Mutating an antibody Fv against a bacterial cellobiose-specific PTS IIA component

The starting design was an antibody Fv set against a mostly helical face of the cellobiose-specific IIA component of a bacterial phosphotransferase system (PTS). All structures and binding effects here were predicted, and none were measured. Numbering is sequential along each chain.

Target: MEEENYTVAFQLITSAGTARSSALMAIEAAREFDFVGAENNMKEASEAICEAHRIQTEMLQQEAAGKPIVLNIILVHAQDHLTMAIETTKNAEEFIHIYKMLKKVTDKLGIENIVED

Starting design: VH: DVQLQESGPSLVKPSQTLSLTCSVTGDSDTFGFWSWIRKFPGNRLEYMGYVFNKYYGYYNPSLKSRISITRDTSKNQYYLDLNSVTTEDTATYYCANWNFDYWGQGTLVTVSA VL: DIVLTQSPATLSVTPGNSVSLSCRASQSVSSHLHWYQQKSHESPRLLIKAASVLVSGIPSRFSGSGSGTDFTLSINSVETEDFGMYFCQQDYSKLTTFGGGTKLEIK

Predicted complex (target, then binder):
């Protein structure tokens, strides 16, 4: 019982960490106009967030069924990681949009490295 | 309060693509899990799949070669496309949120020549 | 796929009497079993989630019990508005499945 709570928390942290790392890599790929790489990383981030949500939903269902999870600091920390992963993924989508717009502008102007000048 | 409304054609010819829209209003699910479910004549319910975001969703393996579920976040709309339909796809189609506590009213789609 | 078998297929009851509806899973679904009511020409309505948790706004005459493979929906003192179809649904597996339904009808 107590050991299962730590396992769930570590699973949440792992899934959230994967999601956040993938979202950051999507931004990095989009910065280089690698939009296929950005989309692949966003798919991985999204899948990891879905897995974390499934784990969280199971905990909520157990609590509603009268089998509450014993709250501990590691589980609270895991929830913080999930929230950060969700927000990082949302921000990454906005950055990808911005870099797609930038690519269109630089293509129309025939320039490549606007920052290096 | 969340409200869901299905829309689309009520009659589709065999071999065509069935396309439906789910419009969502009110408070929405924070994670954006939106499902499609259908009820056949004879009251059998079948889960079709869900969309999470534009990058990820899940499809019932029995439909995976024919189904696409997508979303337009700016319109708060969710779409079902089912390719190559037959008369066996005649059913009432529902959209629902991730834990199925909110359902649309359902739309009957008949597949007939 | 996890198969949910509901019994009986049809249950005739006089209003005021109590009934129990059965749902049996082909393998354990833990407490991930939910109950729905569907009246003619309406959408399904969630009654019980997680085997035993009554949804807000659902009359207290409805209750659920069970875990693993055997689940029961109970209706204490059936009212005329309770007639219709009842479905169980599991979301323990990635592929959600529904039972075949039990029709509750007036005797």
């Amino acid at each position: 019982m107590e050991e299962e709570n730590y396992t769930v928390a570590f699973q949440l942290i792992t899934s959230a960490g994967t999601a956040r790392s993938s979202a950051l890599m999507a931004i990095e790929a989009a910065r280089e106009f690698d939009f296929v790489g950005a989309e692949n990383n966003m798919k991985e981030a999204s899948e990891a967030i879905c897995e974390a949500h499934r784990i969280q939903t199971e905990m909520l269902q157990q609590e509603a069924a009268g089998k509450p999870i014993v709250l501990n600091i590691i589980l609270v920390h895991a929830q913080d990681h999930l929230t950060m992963a969700i927000e990082t993924t949302k921000n990454a989508e906005e950055f990808i949009h911005i870099y797609k717009m930038l690519k269109k502008v630089t293509d129309k102007l025939g320039i490549e490295n606007i920052v290096e000048d | 309060d969340v409200q869901l409304q299905e829309s689309g054609p009520s009659l589709v010819k065999p071999s065509q693509t069935l396309s439906l829209t789910c419009s969502v209003t009110g408070d929405s699910d924070t994670f954006g899990f939106w499902s499609w479910i259908r009820k056949f004549p004879g009251n059998r319910l079948e889960y079709m799949g869900y969309v999470f975001n534009k990058y990820y969703g899940y499809y019932n393996p029995s439909l995976k070669s024919r189904i696409s579920i997508t979303r337009d976040t700016s319109k708060n709309q969710y779409y079902l496309d089912l390719n190559s339909v037959t008369t066996e796809d005649t059913a009432t189609y529902y959209c629902a949120n991730w834990n199925f506590d909110y359902w649309g009213q359902g739309t009957l789609v008949t597949v007939s020549a | 796929d996890i198969v949910l078998t509901q019994s009986p297929a049809t249950l005739s009851v006089t209003p005021g009497n109590s009934v129990s509806l059965s749902c049996r899973a082909s393998q354990s679904v833990s407490s991930h079993l939910h109950w729905y009511q569907q009246k003619s020409h309406e959408s399904p309505r969630l009654l019980i989630k997680a085997a035993s948790v009554l949804v807000s706004g659902i009359p207290s005459r409805f209750s659920g019990s069970g875990s693993g493979t055997d689940f029961t929906l109970s209706i204490n003192s059936v009212e005329t508005e309770d007639f219709g179809m009842y479905f169980c649904q599991q979301d323990y597996s990635k592929l959600t499945t529904f039972g075949g339904g039990t029709k509750l009808e007036i005797k």

Heavy-chain CDR-H2 lay along the target from Glu39 to Cys50, using Phe52, Tyr55 and Tyr56. Its Asn53 hydrogen-bonded to target Ser46, and its Lys54 paired with target Glu93. Heavy-chain Phe31, Phe33 and Trp98 gathered around target His53. Further along, light-chain His32, Ala50 and Val53 met the target between Glu58 and Ala65.

Variant 1. Heavy-chain p.Phe33Ile/p.Asn53Ile replaced a ring lying against target Cys50 and His53 and the amide bonded to target Ser46. It came out far behind the start in the prediction and was dropped. The model could not place it reliably. Isoleucine offers neither a flat face nor a hydrogen-bonding side chain, so either loss could have been responsible.

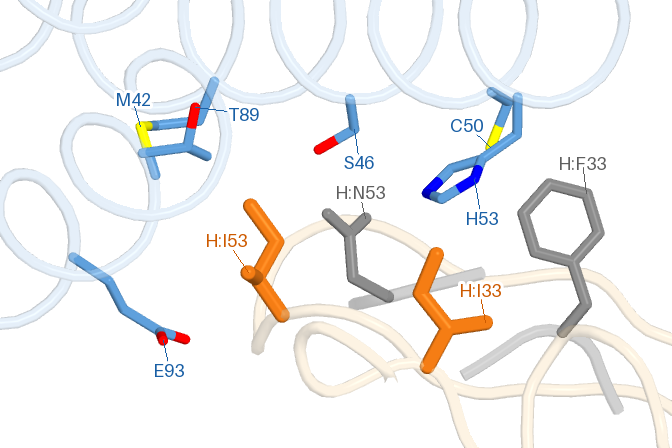
Heavy-chain p.Phe33Ile/p.Asn53Ile near target Ser46, Cys50 and His53, with old side chains gray, new ones orange and target residues blue. Throughout, dashed lines are the polar contacts of just the one model drawn; the text follows the consensus of the predictions, so the two can differ.

Variant 2. Heavy-chain p.Trp98Asn came with light-chain p.Ser31Val. The tryptophan had rested on target His53 and Thr57, while the serine had no lasting contact. The pair was a better predicted binder and became the running best. Asn98 hydrogen-bonded to target His53, Val31 reached target Ala65, and light-chain His34 and Asp91 gained hydrogen bonds to target Gln61. A polar partner for the histidine and a small hydrophobic contact both made chemical sense, but neither was tested alone.

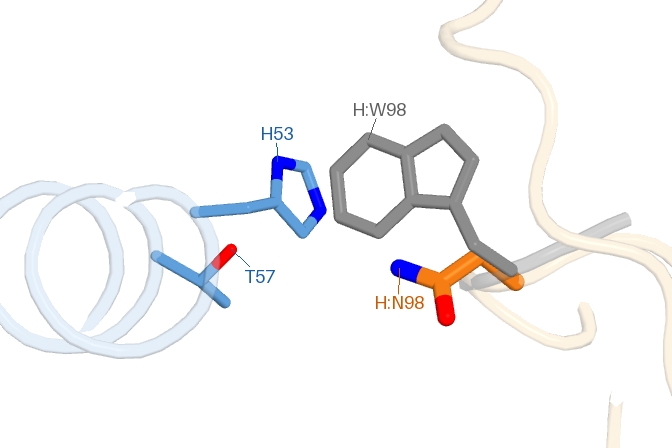
Heavy-chain p.Trp98Asn beside target His53 and Thr57.

Variant 3. Heavy-chain p.Phe52Leu/p.Tyr56Arg exchanged two rings that together covered target Ser46, Glu47, Ile49 and Cys50. By the model, it was much less likely to bind than the running best. No dependable pose emerged. This patch probably favored aromatic surfaces, even with Glu47 available as a partner for arginine.

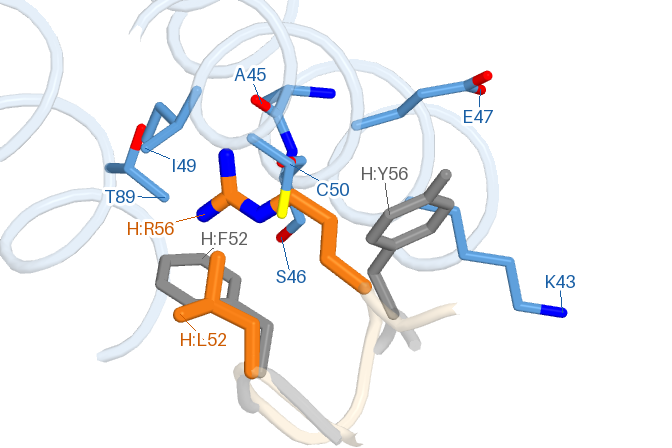
Heavy-chain p.Phe52Leu/p.Tyr56Arg overlaid on the earlier pose, near target Ser46, Glu47, Ile49 and Cys50.

Variant 4. Heavy-chain p.Phe31Asp put an acid in place of a ring touching target Ile49, His53 and Ile86. It scored about level with the running best and was not kept. Asp31 made no steady contact, suggesting that the ring's hydrophobic packing had contributed little.

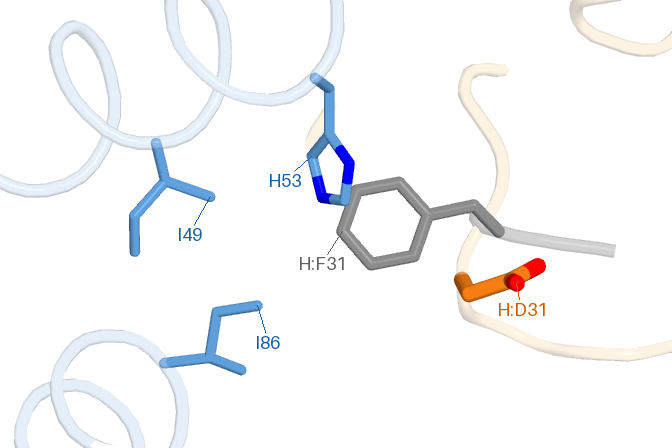
Heavy-chain p.Phe31Asp with target Ile49, His53 and Ile86.

Variant 5. In heavy-chain p.Tyr50Trp/p.Tyr55Arg, the first tyrosine had only grazed target Cys50, while the second had spread across target Glu39, Met42, Lys43 and Glu93. The result was far inferior by the score and was discarded. Its position on the target was uncertain. Tryptophan may have crowded its neighbors, or arginine may have been a poor cover for Met42 and Lys43.

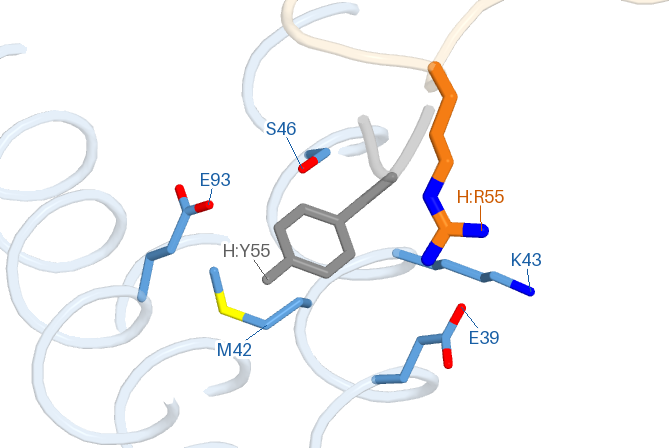
Heavy-chain p.Tyr55Arg overlaid on the earlier pose, near target Glu39, Met42, Lys43 and Glu93.

Variant 6. Heavy-chain p.Phe52Trp enlarged the ring seated on target Ser46, Ile49 and Cys50. This single mutation scored far below the running best. With no reliable pose to inspect, I would infer a close-fitting site, where size and shape mattered as well as aromatic character.

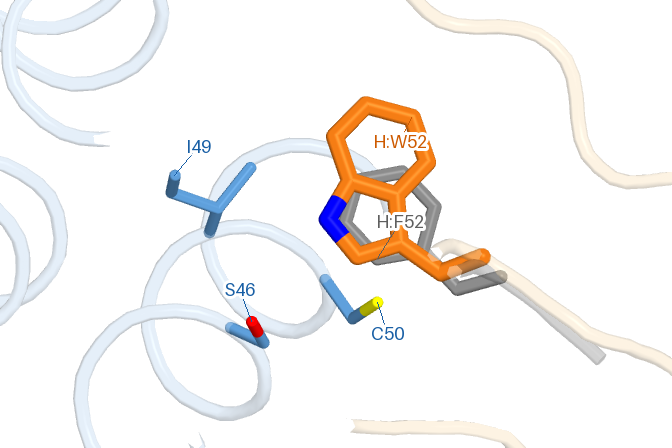
Heavy-chain p.Phe52Trp beside target Ser46, Ile49 and Cys50.

Variant 7. Light-chain p.His32Arg changed a residue that lay against target Glu58 and Gln61 and hydrogen-bonded to the latter. It came out ahead in the prediction and was carried forward. Arg32 kept both the packing and the bond to Gln61. Light-chain Ser30 gained a hydrogen bond to target Gln62, while light-chain His34 lost its bond to Gln61. The longer, flexible side chain may have let the loop settle better, though the contacts did not clearly explain the gain.

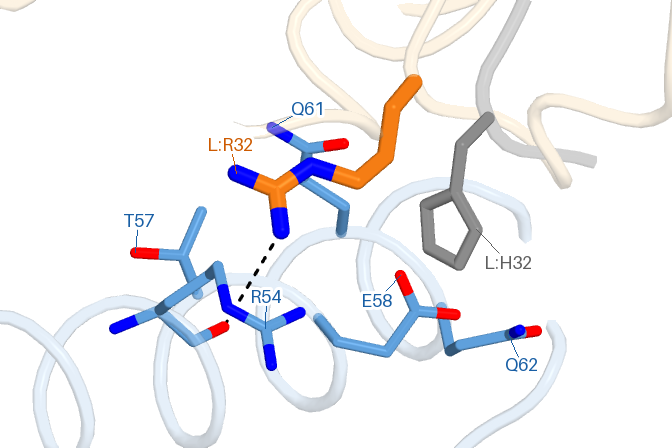
Light-chain p.His32Arg with target Arg54, Thr57, Glu58, Gln61 and Gln62.

Variant 8. Heavy-chain p.Tyr56Lys was combined with light-chain p.Val53Met. The tyrosine had covered target Ser46, Glu47 and Cys50, and the valine had touched target Ala64. This was a much poorer predicted binder and was set aside. It had no trustworthy pose. As in variant 3, a flexible cation had replaced the Tyr56 ring, though the accompanying mutation left the cause open.

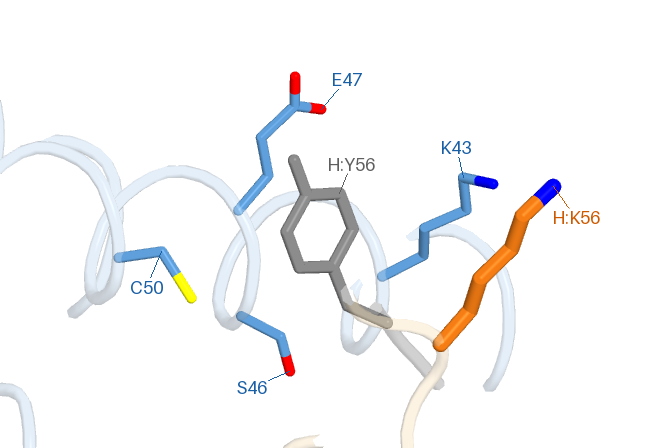
Heavy-chain p.Tyr56Lys overlaid on the earlier pose, near target Lys43, Ser46, Glu47 and Cys50.

Variant 9. Heavy-chain p.Tyr50Ile altered only the tyrosine that brushed target Cys50. It fell far behind the running best in the prediction. Ile50 made no steady contact, and other contacts disappeared: heavy-chain Tyr55 with target Lys43, light-chain Val31 with target Ala65, and the hydrogen bond from light-chain Arg32 to target Gln61. Light-chain Lys94 did gain a salt bridge to target Glu47. Such scattered effects suggested that Tyr50 supported the shape of the binding surface.

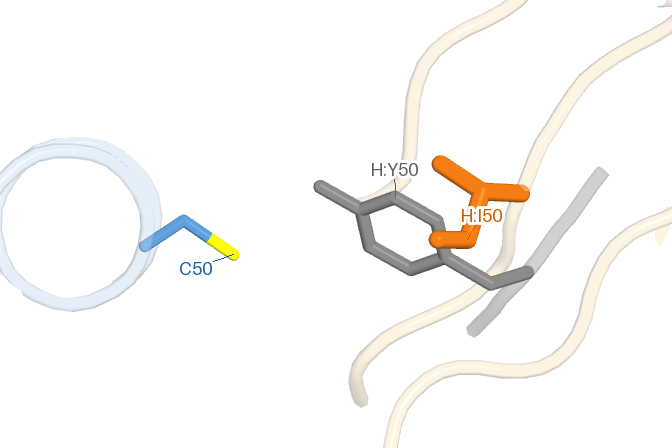
Heavy-chain p.Tyr50Ile near target Cys50.

Variant 10. Heavy-chain p.Tyr56Asn swapped the ring over target Ser46, Glu47 and Cys50 for a small amide. The model rated it much less likely to bind, so Tyr56 stayed. No convincing pose was found. With a neutral replacement costly on its own, the missing ring became a plausible common cause for variants 3 and 8 too.

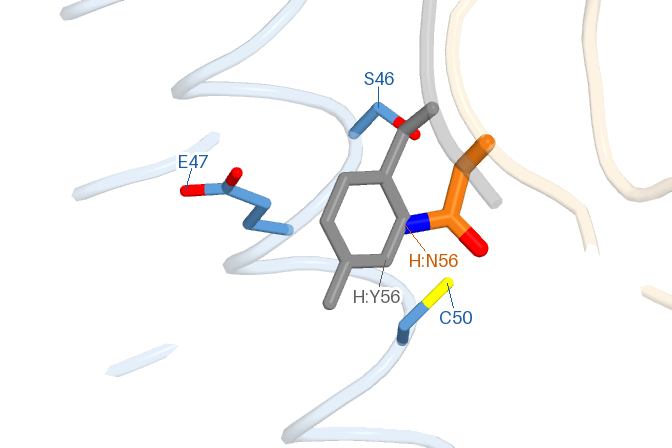
Heavy-chain p.Tyr56Asn beside target Ser46, Glu47 and Cys50.

Variant 11. Light-chain p.Ser93Thr added a methyl group to a residue with no regular target contact. The prediction hardly moved, and the serine was retained. Thr93 also stayed clear of the target. The salt bridge between light-chain Lys94 and target Glu47 appeared again, without evident benefit.

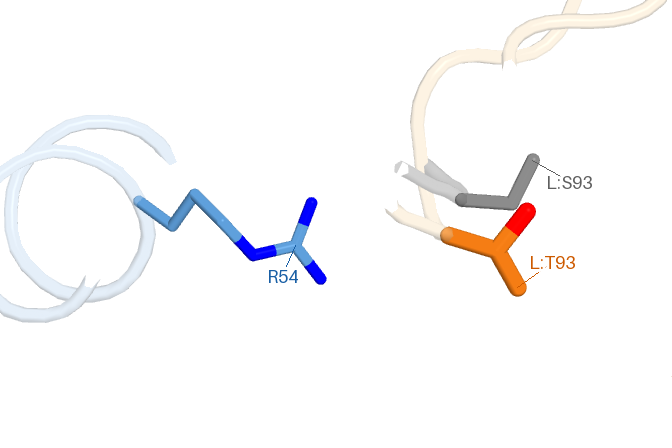
Light-chain p.Ser93Thr near target Arg54.

Variant 12. Heavy-chain p.Tyr50Pro/p.Tyr55Ser removed the ring at the edge of target Cys50 and the one on target Glu39, Met42 and Lys43. It scored far below the running best. The model settled on no clear pose. Proline could have distorted the backbone and serine offered little packing surface, but since changing Tyr50 alone had been costly, Tyr55's share was unknown.

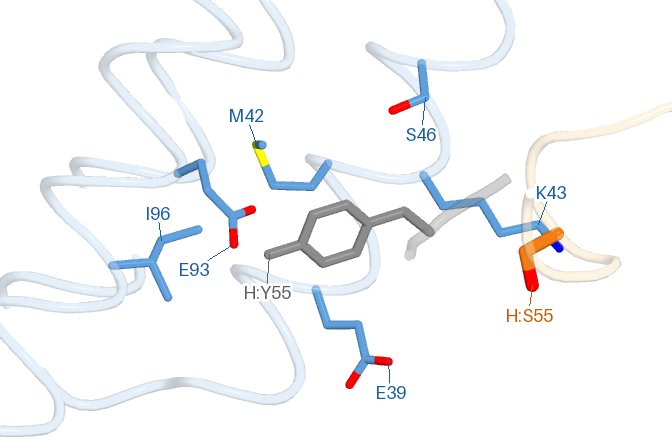
Heavy-chain p.Tyr55Ser overlaid on the earlier pose, near target Glu39, Met42, Lys43 and Glu93.

Variant 13. Heavy-chain p.Phe31Ser shrank the residue then touching target Ile49 and Ile86. It was about equal by the score and was not adopted. Ser31 had no persistent contact, and light-chain Lys94 again paired with target Glu47. Together with variant 4, this suggested that the Phe31 ring was dispensable.

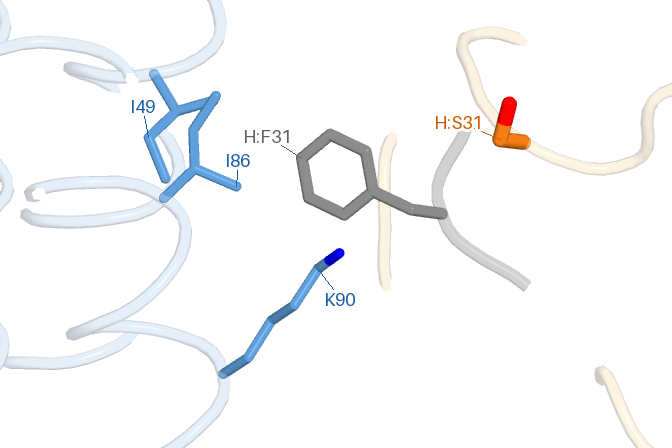
Heavy-chain p.Phe31Ser with target Ile49, Ile86 and Lys90.

Variant 14. Heavy-chain p.Asn98Glu accompanied light-chain p.Tyr92Lys. By now the asparagine made only marginal contact with target His53, as did the tyrosine with target Arg54 and Glu58. The pair was more likely to bind, by the model, and took over as the running best. Glu98 lay against His53 and hydrogen-bonded to it, while Lys92 formed a salt bridge with Glu58 and a backbone hydrogen bond to Arg54. Light-chain Arg32 gained packing on target Glu58 but lost its bond to Gln61, and light-chain Lys94 paired with target Glu47. Two weak contacts had become specific polar ones, which probably helped, although the credit could not be divided.

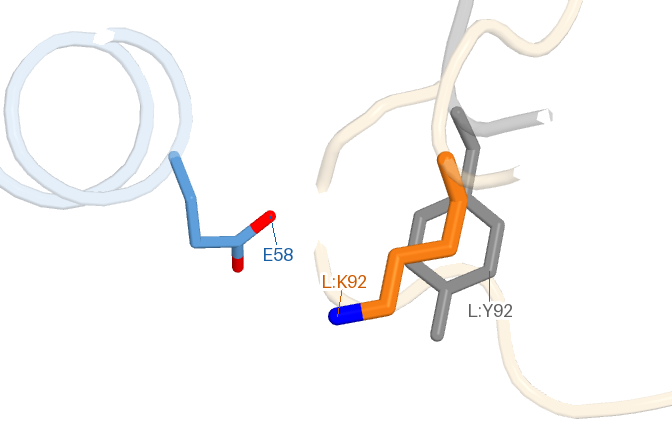
Light-chain p.Tyr92Lys beside target Glu58.

Variant 15. Next came light-chain p.Arg32Glu/p.Asp91Asn. In the running best's structure, Arg32 touched target Thr57, Glu58 and Gln61, salt-bridged to Glu58 and bonded to the backbone of target Arg54, close to that residue's positive charge. Asp91 merely skimmed target Gln61. The variant came out about even in the prediction and was not kept. Glu32 still packed against Glu58 and Gln61 despite the like charge of Glu58, and Asn91 remained marginal. Hydrogen bonds from light-chain Ser30 to target Gln62 and from light-chain Lys92 to target Arg54 were lost. The contacts did not explain this tolerance, but a positive charge at position 32 seemed optional, at least alongside Asn91.

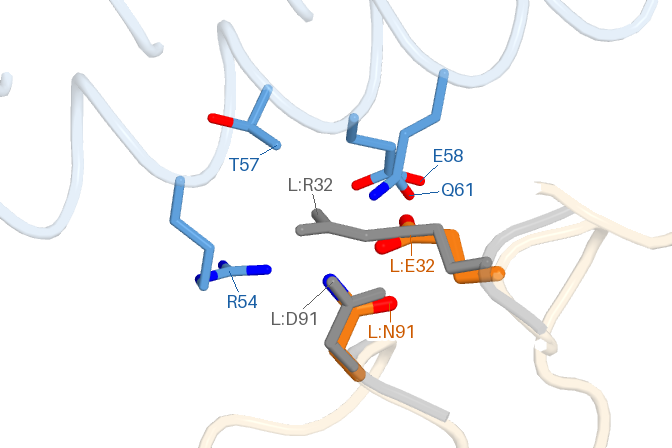
Light-chain p.Arg32Glu/p.Asp91Asn with target Arg54, Thr57, Glu58 and Gln61.

Variant 16. Heavy-chain p.Tyr56Lys returned, this time with light-chain p.Val53Phe. The tyrosine had spanned target Lys43, Ser46, Glu47 and Cys50, and the valine had met target Ala64. It was a far poorer predicted binder than the running best and could not be placed with confidence. Losing Tyr56 was again the simplest explanation, leaving the effect of light-chain Phe53 unresolved.

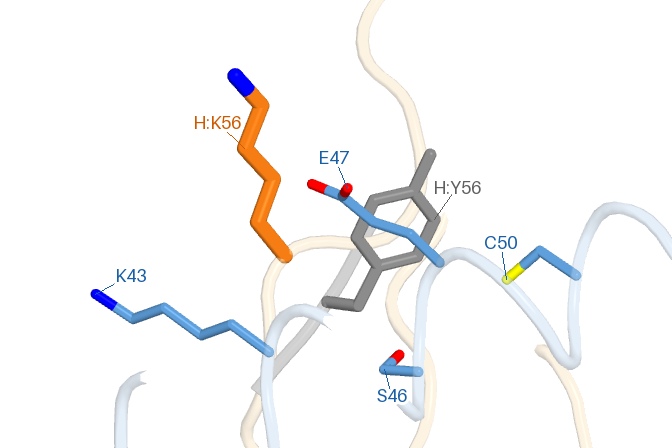
Heavy-chain p.Tyr56Lys beside target Lys43, Ser46, Glu47 and Cys50.

Variant 17. Light-chain p.Thr96Val traded a hydroxyl for a methyl at a position with no sustained target contact. It scored much the same as the running best, which stood. Val96 did not engage the target either, as might be expected of a similarly shaped residue away from the interface.

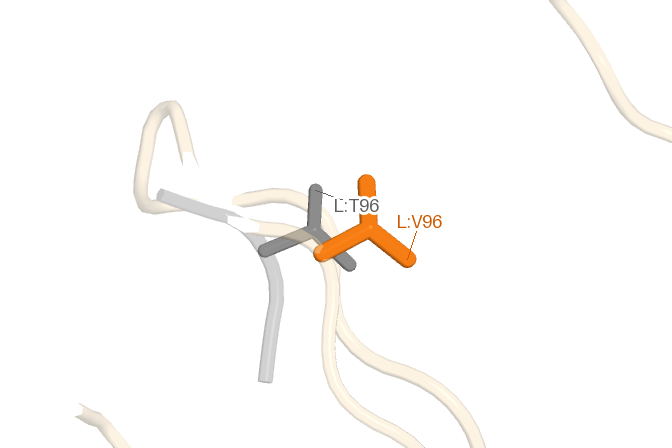
Light-chain p.Thr96Val, with no target residue close enough to draw.

Variant 18. Heavy-chain p.Gly32Arg put a long, charged side chain where glycine had made no steady contact. Predicted binding was essentially unchanged, and the glycine stayed. Arg32 found no target partner, presumably because it pointed away from the interface.

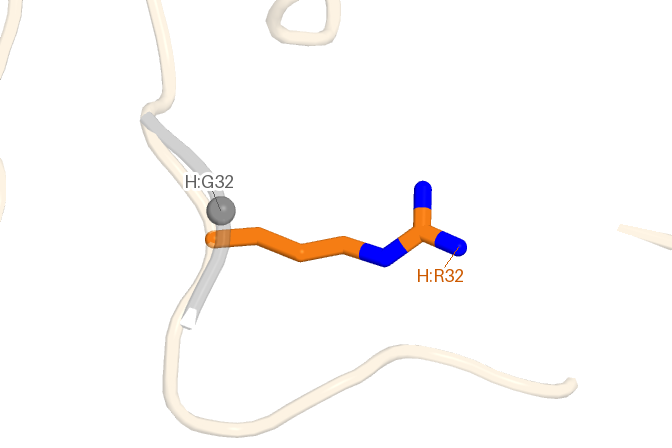
Heavy-chain p.Gly32Arg, with no target residue within drawing range.

The overall best was variant 14, which differed from the start by heavy-chain p.Trp98Glu and light-chain p.Ser31Val/p.His32Arg/p.Tyr92Lys. It came out far ahead of the start in the prediction, with moderate confidence in its interface.

Final design: VH: DVQLQESGPSLVKPSQTLSLTCSVTGDSDTFGFWSWIRKFPGNRLEYMGYVFNKYYGYYNPSLKSRISITRDTSKNQYYLDLNSVTTEDTATYYCANENFDYWGQGTLVTVSA VL: DIVLTQSPATLSVTPGNSVSLSCRASQSVSVRLHWYQQKSHESPRLLIKAASVLVSGIPSRFSGSGSGTDFTLSINSVETEDFGMYFCQQDKSKLTTFGGGTKLEIK

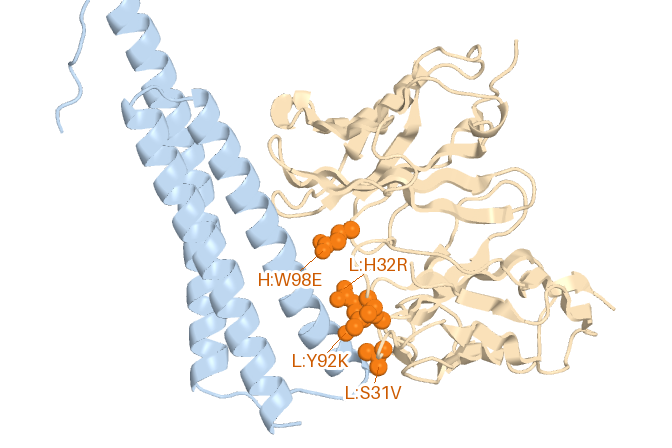
The whole final complex, with the target pale blue, the binder pale orange and side chains that differ from the start as orange spheres.

The predictions favored an aromatic cover over the target from Glu39 to His53. The firmest evidence was for heavy-chain Phe52 on target Ser46, Ile49 and Cys50, Tyr56 beside it, and Tyr50 as a likely support. Heavy-chain Phe33, Asn53 and Tyr55 also looked worth keeping, though they were only changed in pairs. Heavy-chain Phe31 tolerated small polar replacements.

From target His53 onward, the predictions favored mostly polar partners: heavy-chain Glu98 for His53, light-chain Lys92 for Arg54 and Glu58, and a long side chain at light-chain position 32 across Glu58 and Gln61, with light-chain Val31 adding packing near Ala65. Only Arg32 earned its gain alone. The changes to avoid, by the model, were enlarging heavy-chain Phe52 or removing the rings of heavy-chain Tyr50 and Tyr56, while mutations at heavy-chain position 32 and light-chain positions 93 and 96 offered nothing.